# Design review: a helical minibinder against a bacterial DNA repair methyltransferase

The target was a bacterial methylated-DNA--[protein]-cysteine S-methyltransferase, a protein that repairs alkylated DNA by moving the alkyl group onto one of its own cysteines. The site lay mainly on its helices and neighbouring loops, facing two helices of a 94-residue minibinder.

Target sequence: MAYQARFPAPFAVLGIMTDGTALAALDFLPPGTPVLEPQDAISSQVCTQLQAYLADPLFSFDLPLALHGTVFQSRVWQALRQIPSGSTQSYGDLAKQLHSAPRAVGQACGANPIPVIIPCHRVLARDGLGGFMNSTGGDPLAIKRWLLQHEHRQPA

Starting binder sequence: SIRERIRRRLIRQIRRVRAEIPRLINRLEQLDDAEVTLRDIEEAAARGESGSGITREEARRIRERLERQADRVNARLNVLYVLYARLRAQLFAA

A model of the two together, with the target as the first chain:
Amino acid sequence: MAYQARFPAPFAVLGIMTDGTALAALDFLPPGTPVLEPQDAISSQVCTQLQAYLADPLFSFDLPLALHGTVFQSRVWQALRQIPSGSTQSYGDLAKQLHSAPRAVGQACGANPIPVIIPCHRVLARDGLGGFMNSTGGDPLAIKRWLLQHEHRQPA
Amino acid sequence: SIRERIRRRLIRQIRRVRAEIPRLINRLEQLDDAEVTLRDIEEAAARGESGSGITREEARRIRERLERQADRVNARLNVLYVLYARLRAQLFAA
Repeated sequence: MAYQARFPAPFAVLGIMTDGTALAALDFLPPGTPVLEPQDAISSQVCTQLQAYLADPLFSFDLPLALHGTVFQSRVWQALRQIPSGSTQSYGDLAKQLHSAPRAVGQACGANPIPVIIPCHRVLARDGLGGFMNSTGGDPLAIKRWLLQHEHRQPA
Repeated sequence: SIRERIRRRLIRQIRRVRAEIPRLINRLEQLDDAEVTLRDIEEAAARGESGSGITREEARRIRERLERQADRVNARLNVLYVLYARLRAQLFAA
């Protein structure tokens, strides 16, 4: 519940939660939320890499992650990490890869605790963006569009 | 104080929702997996291949029942996501 950093990005203020040794969560906060300089080594690494990603959409994150989910959620989140910047998959294709169904995969994607770094924004519906970060208030699809545009992903 | 009691109640509600969401996602995956298995049985029966001990029609009825359960779990998840967002907003305001 306490952030170790609050990082200003063009699309949101990013709340960074660490457990002291690894990145545990990333939350989208309103743009007017006060900035907080990194309070520990992990949050400093996260902010440095976020700056690198904003400067270069091909930057690959390399951060220790503390992910807590079911076996199924972990399988989905690991598959998401394999989608490179510049690429997208459909929910159906990802579900086929995982020998599962789009409905359950979509719910696991929307429950991603570390968006941007675990790139759930790179999974699309067949007819548009689909969902993004199911519990995020405001306009989460605007954030998804921003991330895809930054990575130069536009549906044809 | 009243504010402290409100905050503690909101935190308890948030914790319950956070714990329930992963359980329901796991349940949904289990139901979807069972539906795939039953579709395979139906297709094998349609080809004249028996080996499951149930008829094509029995498998179809079970699969349809599981699909309705999965729909209810999915609907519950969507309600919980809305509730979670509302509880977080209330906690930040408190």

At the start, Ile25 and Leu28 on the binder's first helix covered a patch formed by target Phe72, Arg103, Ala104, Gln107 and Ala108. Binder Asp32, Glu35 and Asp71 formed salt bridges with target Arg103, while Asn74, Asn78 and Tyr81 on the second helix hydrogen-bonded to target Gln107.

All structures and effects on binding were computed from predictions of the interface, not measured. Each mutant was built on the best design so far, the incumbent, and compared with it.

## The Arg103 and Gln107 helix and its surroundings

Replacing binder Asn78 with Gln weakened the modelled interaction. The asparagine had hydrogen-bonded to target Gln107. An extra methylene may have pushed the amide out of position, but the mutant could not be placed reliably enough to tell.

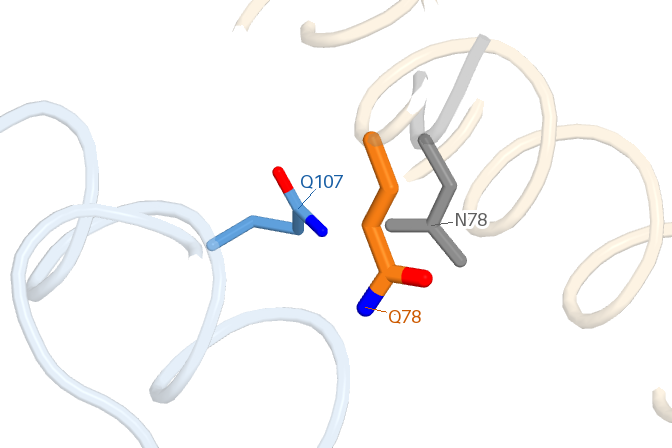
Binder Asn78 to Gln beside target Gln107, with the old side chain in gray, the new one in orange and the target in blue. The close-ups each come from a single predicted structure, whose polar contacts are dashed; some don't hold up in repeat predictions, and the text doesn't count them.

With binder Leu28 to Lys, the modelled interaction became much weaker. Leucine had rested against target Arg103, Ala104 and Gln107, and no dependable arrangement emerged for the mutant. Lysine plausibly spoiled the nonpolar packing while bringing a positive charge close to the arginine.

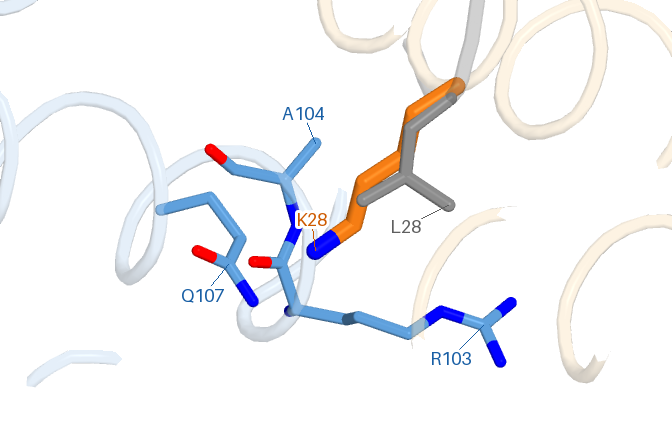
Binder Leu28 to Lys, laid onto the incumbent's pose, with target Arg103, Ala104 and Gln107.

Arg88 to His, on the binder's second helix, gave a weaker predicted interaction. The arginine had only grazed target Asp27 and Ser135, and the mutant's placement was uncertain, so the contacts explained little. Histidine, shorter and mostly neutral, may have lost a longer-range attraction to the aspartate.

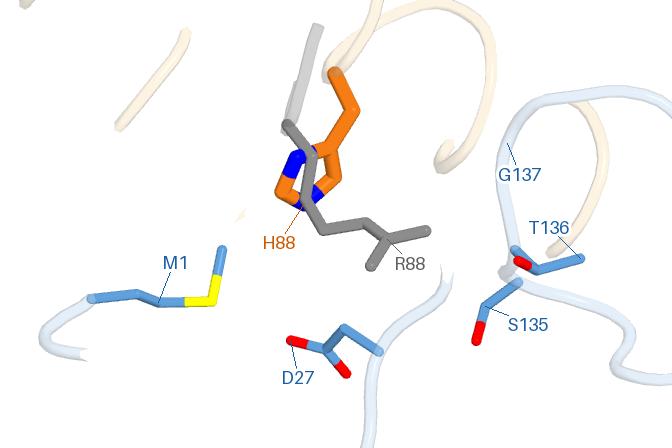
Binder Arg88 to His, with target residues including Asp27 and Ser135.

Changing binder Asn74 to Asp left the modelled interaction about the same, and the replacement was not kept. Aspartate, nearly identical in shape, still lay against target Arg103 and hydrogen-bonded to Gln107. Its added charge brought no evident benefit.

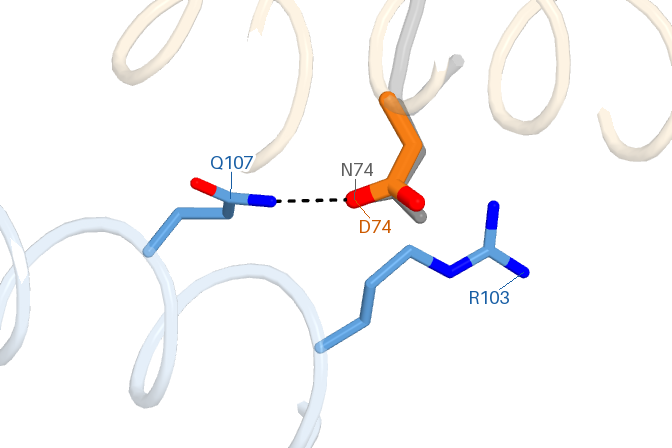
Binder Asn74 to Asp beside target Arg103 and Gln107.

At the same binder position, Asn74 to Ser weakened the computed interaction greatly. The complex was too uncertain for its contacts to be read. Since aspartate had been tolerated, the likely problem was length: serine is polar, but may be too short to engage target Arg103 and Gln107.

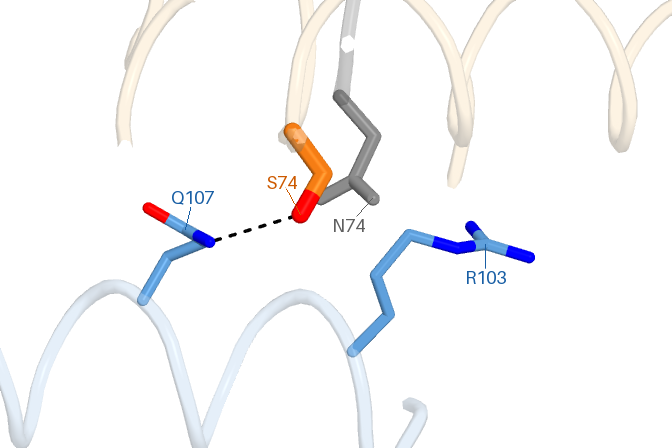
Binder Asn74 to Ser beside target Arg103 and Gln107.

Binder Leu28 to Glu made the modelled interaction far weaker. Leucine's fit against target Arg103, Ala104 and Gln107 gave way to an unresolved binding mode. An acid might seem to suit the nearby arginine, but both charges had now fared badly, suggesting that this position needed a nonpolar side chain.

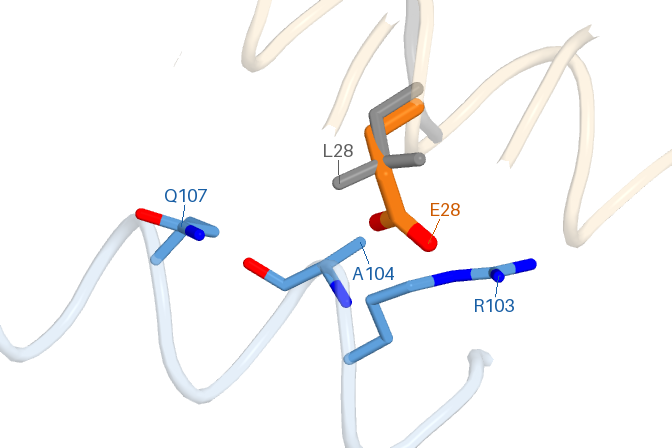
Binder Leu28 to Glu, superimposed on the incumbent's pose, with target Arg103, Ala104 and Gln107.

## The first helix along Gln73, Phe72 and Ser100

One mutant combined binder Pro22 to Asp with Glu29 to Gly, and the modelled interaction became much stronger. Proline had scarcely reached target Thr70 and Gln73, whereas aspartate lay against Gln73 and hydrogen-bonded to it. Glycine gave up the glutamate's packing against target Phe72, keeping only glancing contacts. Elsewhere, binder Arg18 gained packing and a backbone hydrogen bond at target Ala111, and binder Tyr81 lost its bond to the target Gln107 side chain.

Removing a proline may have regularised the helix, and glycine may have let it settle closer, but neither replacement was tested alone. Both were carried forward in the new incumbent.

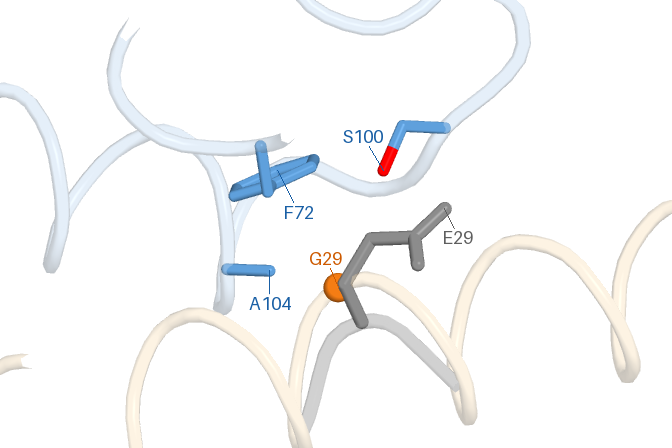
Binder Glu29 to Gly, with target Phe72, Ser100 and Ala104.

Val36 to Asp, further along the same binder helix, sharply weakened the predicted interaction. Valine had packed against target Ser100, while aspartate only brushed His99. Binder Asp32 picked up contact with that serine, but distant binder Phe92 lost its contact with target Pro30. A charged group was probably costly where a small nonpolar one had covered the loop.

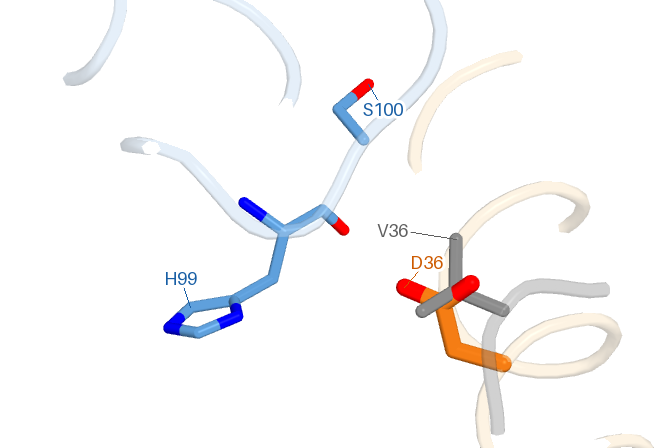
Binder Val36 to Asp near target His99 and Ser100.

## The Asp27 edge and the central helix

When binder Arg88 was changed to Lys, the modelled interaction grew stronger, and this mutant became the incumbent. By then the arginine formed a salt bridge with target Asp27, which lysine preserved. The gains appeared on the other helix: binder Asp32 packed against target Ser100, and binder Asp33 and Val36 engaged target His99. Lysine may have held the charge pair in a geometry that seated the whole binder better.

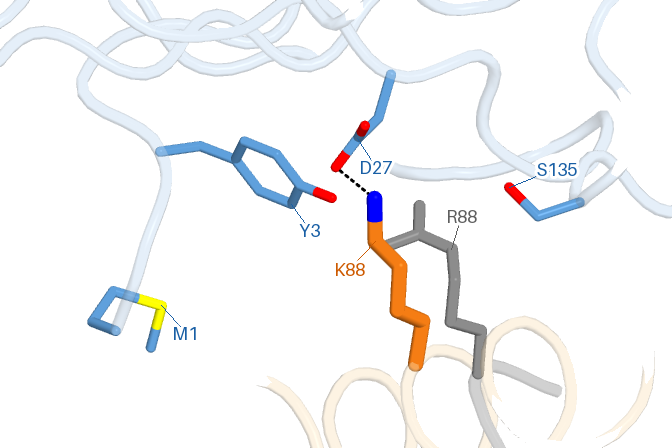
Binder Arg88 to Lys, with target Met1, Tyr3, Asp27 and Ser135.

Binder Leu28 to Phe together with Glu35 to Arg produced a far weaker modelled interaction. In the incumbent, the leucine touched target Arg103 and Ala104 and the glutamate paired with Arg103; the mutant had no trustworthy placement. Crowding by the ring and repulsion between arginines were both plausible, and their effects could not be separated.

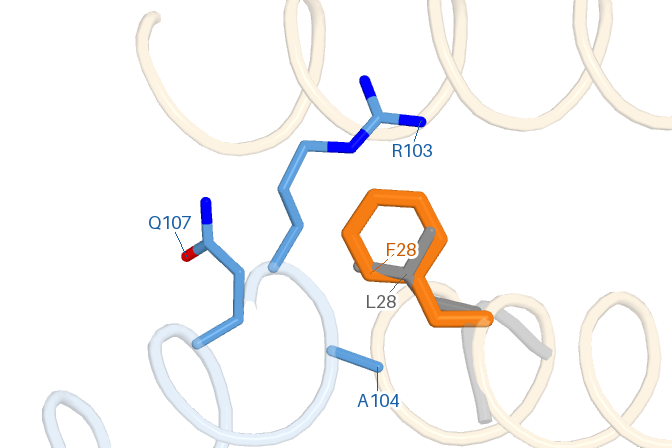
Binder Leu28 to Phe, with target Arg103, Ala104 and Gln107.

On the binder's second helix, Tyr81 to Asn strengthened the computed interaction and was carried forward. Tyrosine had bonded to the backbone of target Gln107 and leaned on Ala111, Asn134 and Ser135. Asparagine exchanged all of this for a hydrogen bond to the Gln107 side chain. A compact polar partner apparently suited this spot better than a broad aromatic surface.

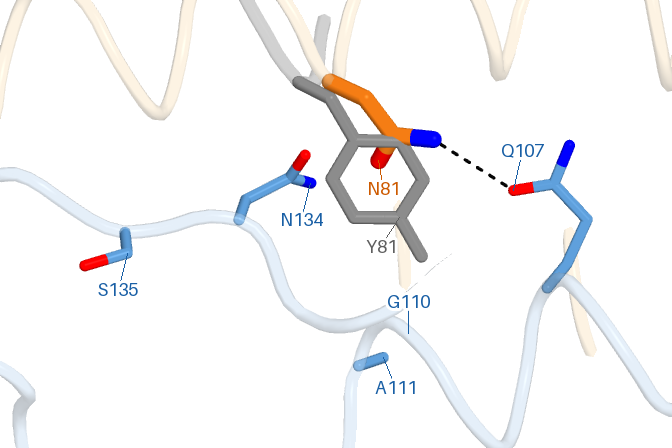
Binder Tyr81 to Asn, with target residues including Gln107, Ala111, Asn134 and Ser135.

## The Phe72 and Gln73 patch

Binder Asp22 to His weakened the modelled interaction. Histidine still touched target Gln73 but made no hydrogen bond to it. Binder Arg18 also lost its hold on target Ala111, and binder Ile25 its contact with target Gln73. This suggested that aspartate contributed something beyond simply displacing the original proline.

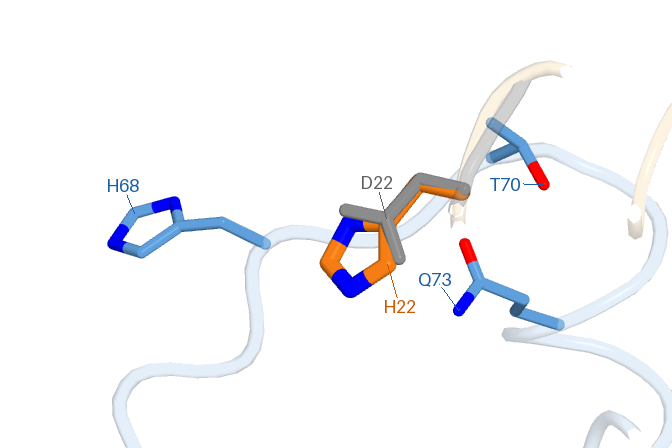
Binder Asp22 to His, with target His68, Thr70 and Gln73.

Pairing binder Ile25 to Leu with Lys88 to Ile left the predicted interaction much weaker. Leucine kept target Phe72 and Gln73 but lost Gln107 and Ala108, and the new isoleucine met target His68 in place of the salt bridge to Asp27. The binder had shifted: its Arg18, Ile21 and Asp22 now lay against target Thr70, and the hydrogen bonds to target Ala111 and Gln73 were gone. The altered branching, the lost charge or both could have been responsible.

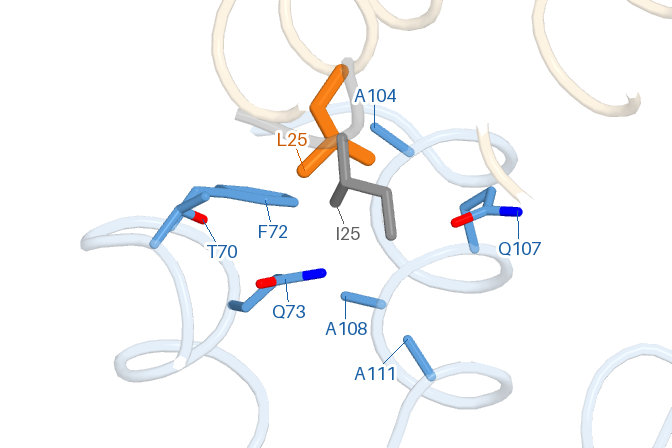
Binder Ile25 to Leu, with target residues including Phe72, Gln73, Gln107 and Ala108.

## The loop leading into Arg103

With binder Asp32 to Trp, the modelled interaction got weaker. Aspartate had hydrogen-bonded to target Ser100 and the Ala101 backbone and formed a salt bridge with Arg103. Tryptophan retained only the packing against the loop. Binder Asn26 also lost its bonds to target Thr70 and Phe72, and binder Ile25 its contact with target Gln73. Bulk seemed a poor substitute for a carboxylate here.

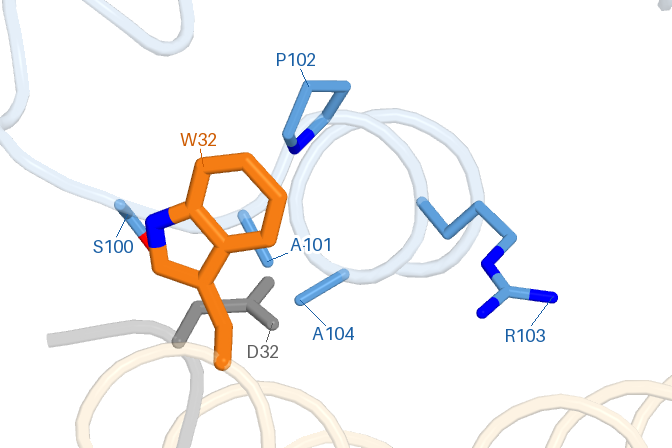
Binder Asp32 to Trp beside the target stretch from Ser100 to Ala104.

Lengthening binder Asp33 to Glu made no appreciable difference to the computed interaction. A hydrogen bond to target His99 was traded for a salt bridge with target Arg75. Meanwhile, binder Asp32 gained packing against target Arg103 but lost its bonds to Ser100 and Ala101. Gains and losses may have cancelled, and the incumbent stayed.

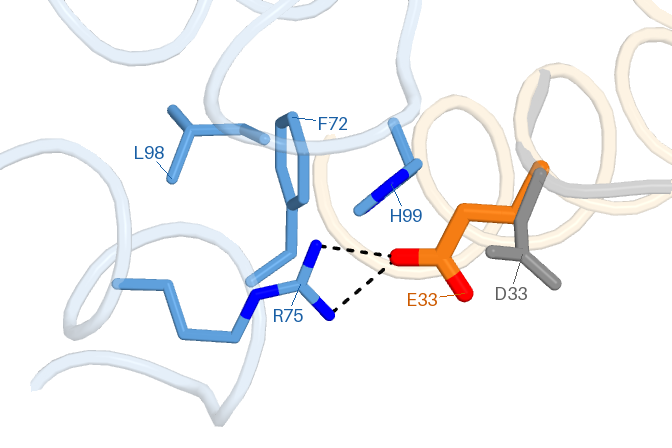
Binder Asp33 to Glu, with target Phe72, Arg75, Leu98 and His99.

After binder Asp32 to Glu, the modelled interaction held roughly level, so aspartate was retained. Glutamate kept the salt bridge with target Arg103 and bonded to the Ala104 backbone instead of Ser100 and Ala101. Neighbouring contacts rearranged, with binder Asp33 turning to target Arg75 and Ser100, and binder Glu35 losing its bridge to target Arg103. Set beside the tryptophan result, this implied that charge mattered more than the exact hydrogen bonds.

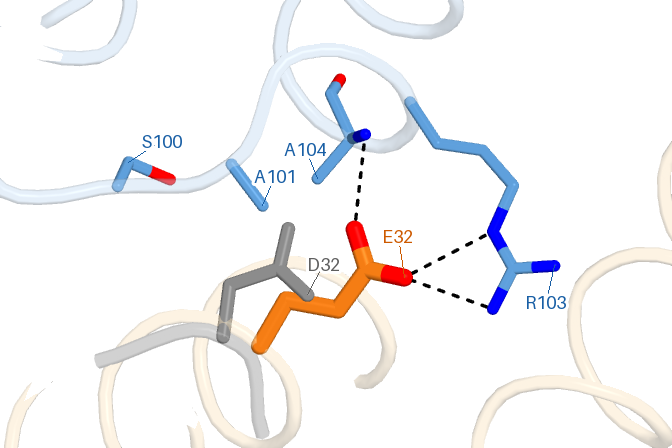
Binder Asp32 to Glu, with target Ser100, Ala101, Arg103 and Ala104.

## The rim near Met1 and Pro30

Binder Ile14 to Met left the predicted interaction essentially unchanged and was not adopted. Methionine packed against target Met1, which isoleucine had hardly reached, while binder Phe92 lost contact with target Thr33. Chain ends are often mobile, so contact with one may have been worth little.

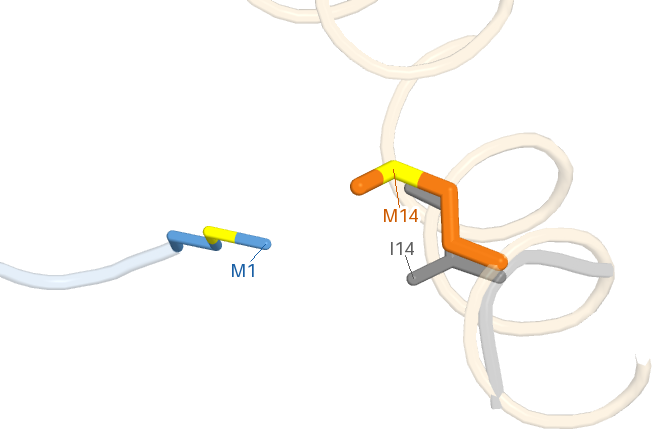
Binder Ile14 to Met beside target Met1.

Shrinking binder Phe92 to Val gave a modelled interaction of about the same strength, and the incumbent stood. The ring had spanned target Leu29, Pro30 and Thr33, whereas valine reached only Pro30. The wider coverage at this rim appeared dispensable.

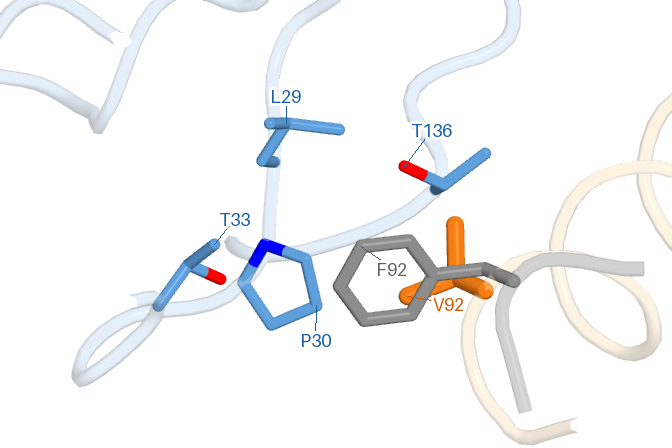
Binder Phe92 to Val, with target Leu29, Pro30, Thr33 and Thr136.

## The interface as a whole

The best design of the series carried Pro22 to Asp, Glu29 to Gly, Tyr81 to Asn and Arg88 to Lys. Its interface was predicted with confidence, and its modelled interaction was much stronger than that of the starting design.

Final binder sequence: SIRERIRRRLIRQIRRVRAEIDRLINRLGQLDDAEVTLRDIEEAAARGESGSGITREEARRIRERLERQADRVNARLNVLNVLYARLKAQLFAA

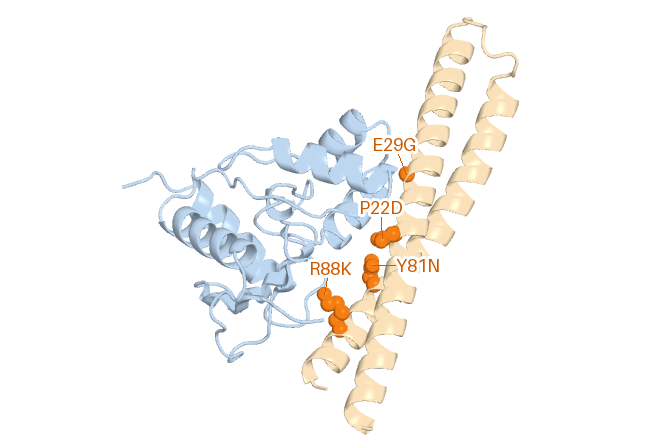
The final complex, with the target in pale blue, the binder in pale orange and the side chains that differ from the start as orange spheres.

The predictions favored a small aliphatic centre surrounded by well-fitted polar groups. Binder Ile25 and Leu28 formed that centre, between target Phe72 and the helix bearing Arg103. Target Gln107 was best served by asparagines at binder positions 74, 78 and 81, with aspartate an equal alternative at 74. Target Arg103 was met by acids at binder positions 32, 35 and 71, and either acid worked at 32.

Further out, the predictions favored binder Asp22 facing target Gln73, in a background that also had Gly29 in the binder. They preferred valine to aspartate at binder position 36, against the target's His99 and Ser100 loop, and favored a positive charge at binder position 88 opposite target Asp27, with lysine ahead of arginine. Binder positions 14, 33 and 92 each tolerated the one alternative tried.

The binder replacements to avoid, on these predictions, were either charge at 28, an acid at 36, serine at 74, glutamine at 78, histidine at 22 or 88, and tryptophan at 32. Phe28 with Arg35, and Leu25 with Ile88, were disfavored as pairs only, having never been tried singly. Overall, the models favored side chains of suitable length and charge over those that merely covered more of the target.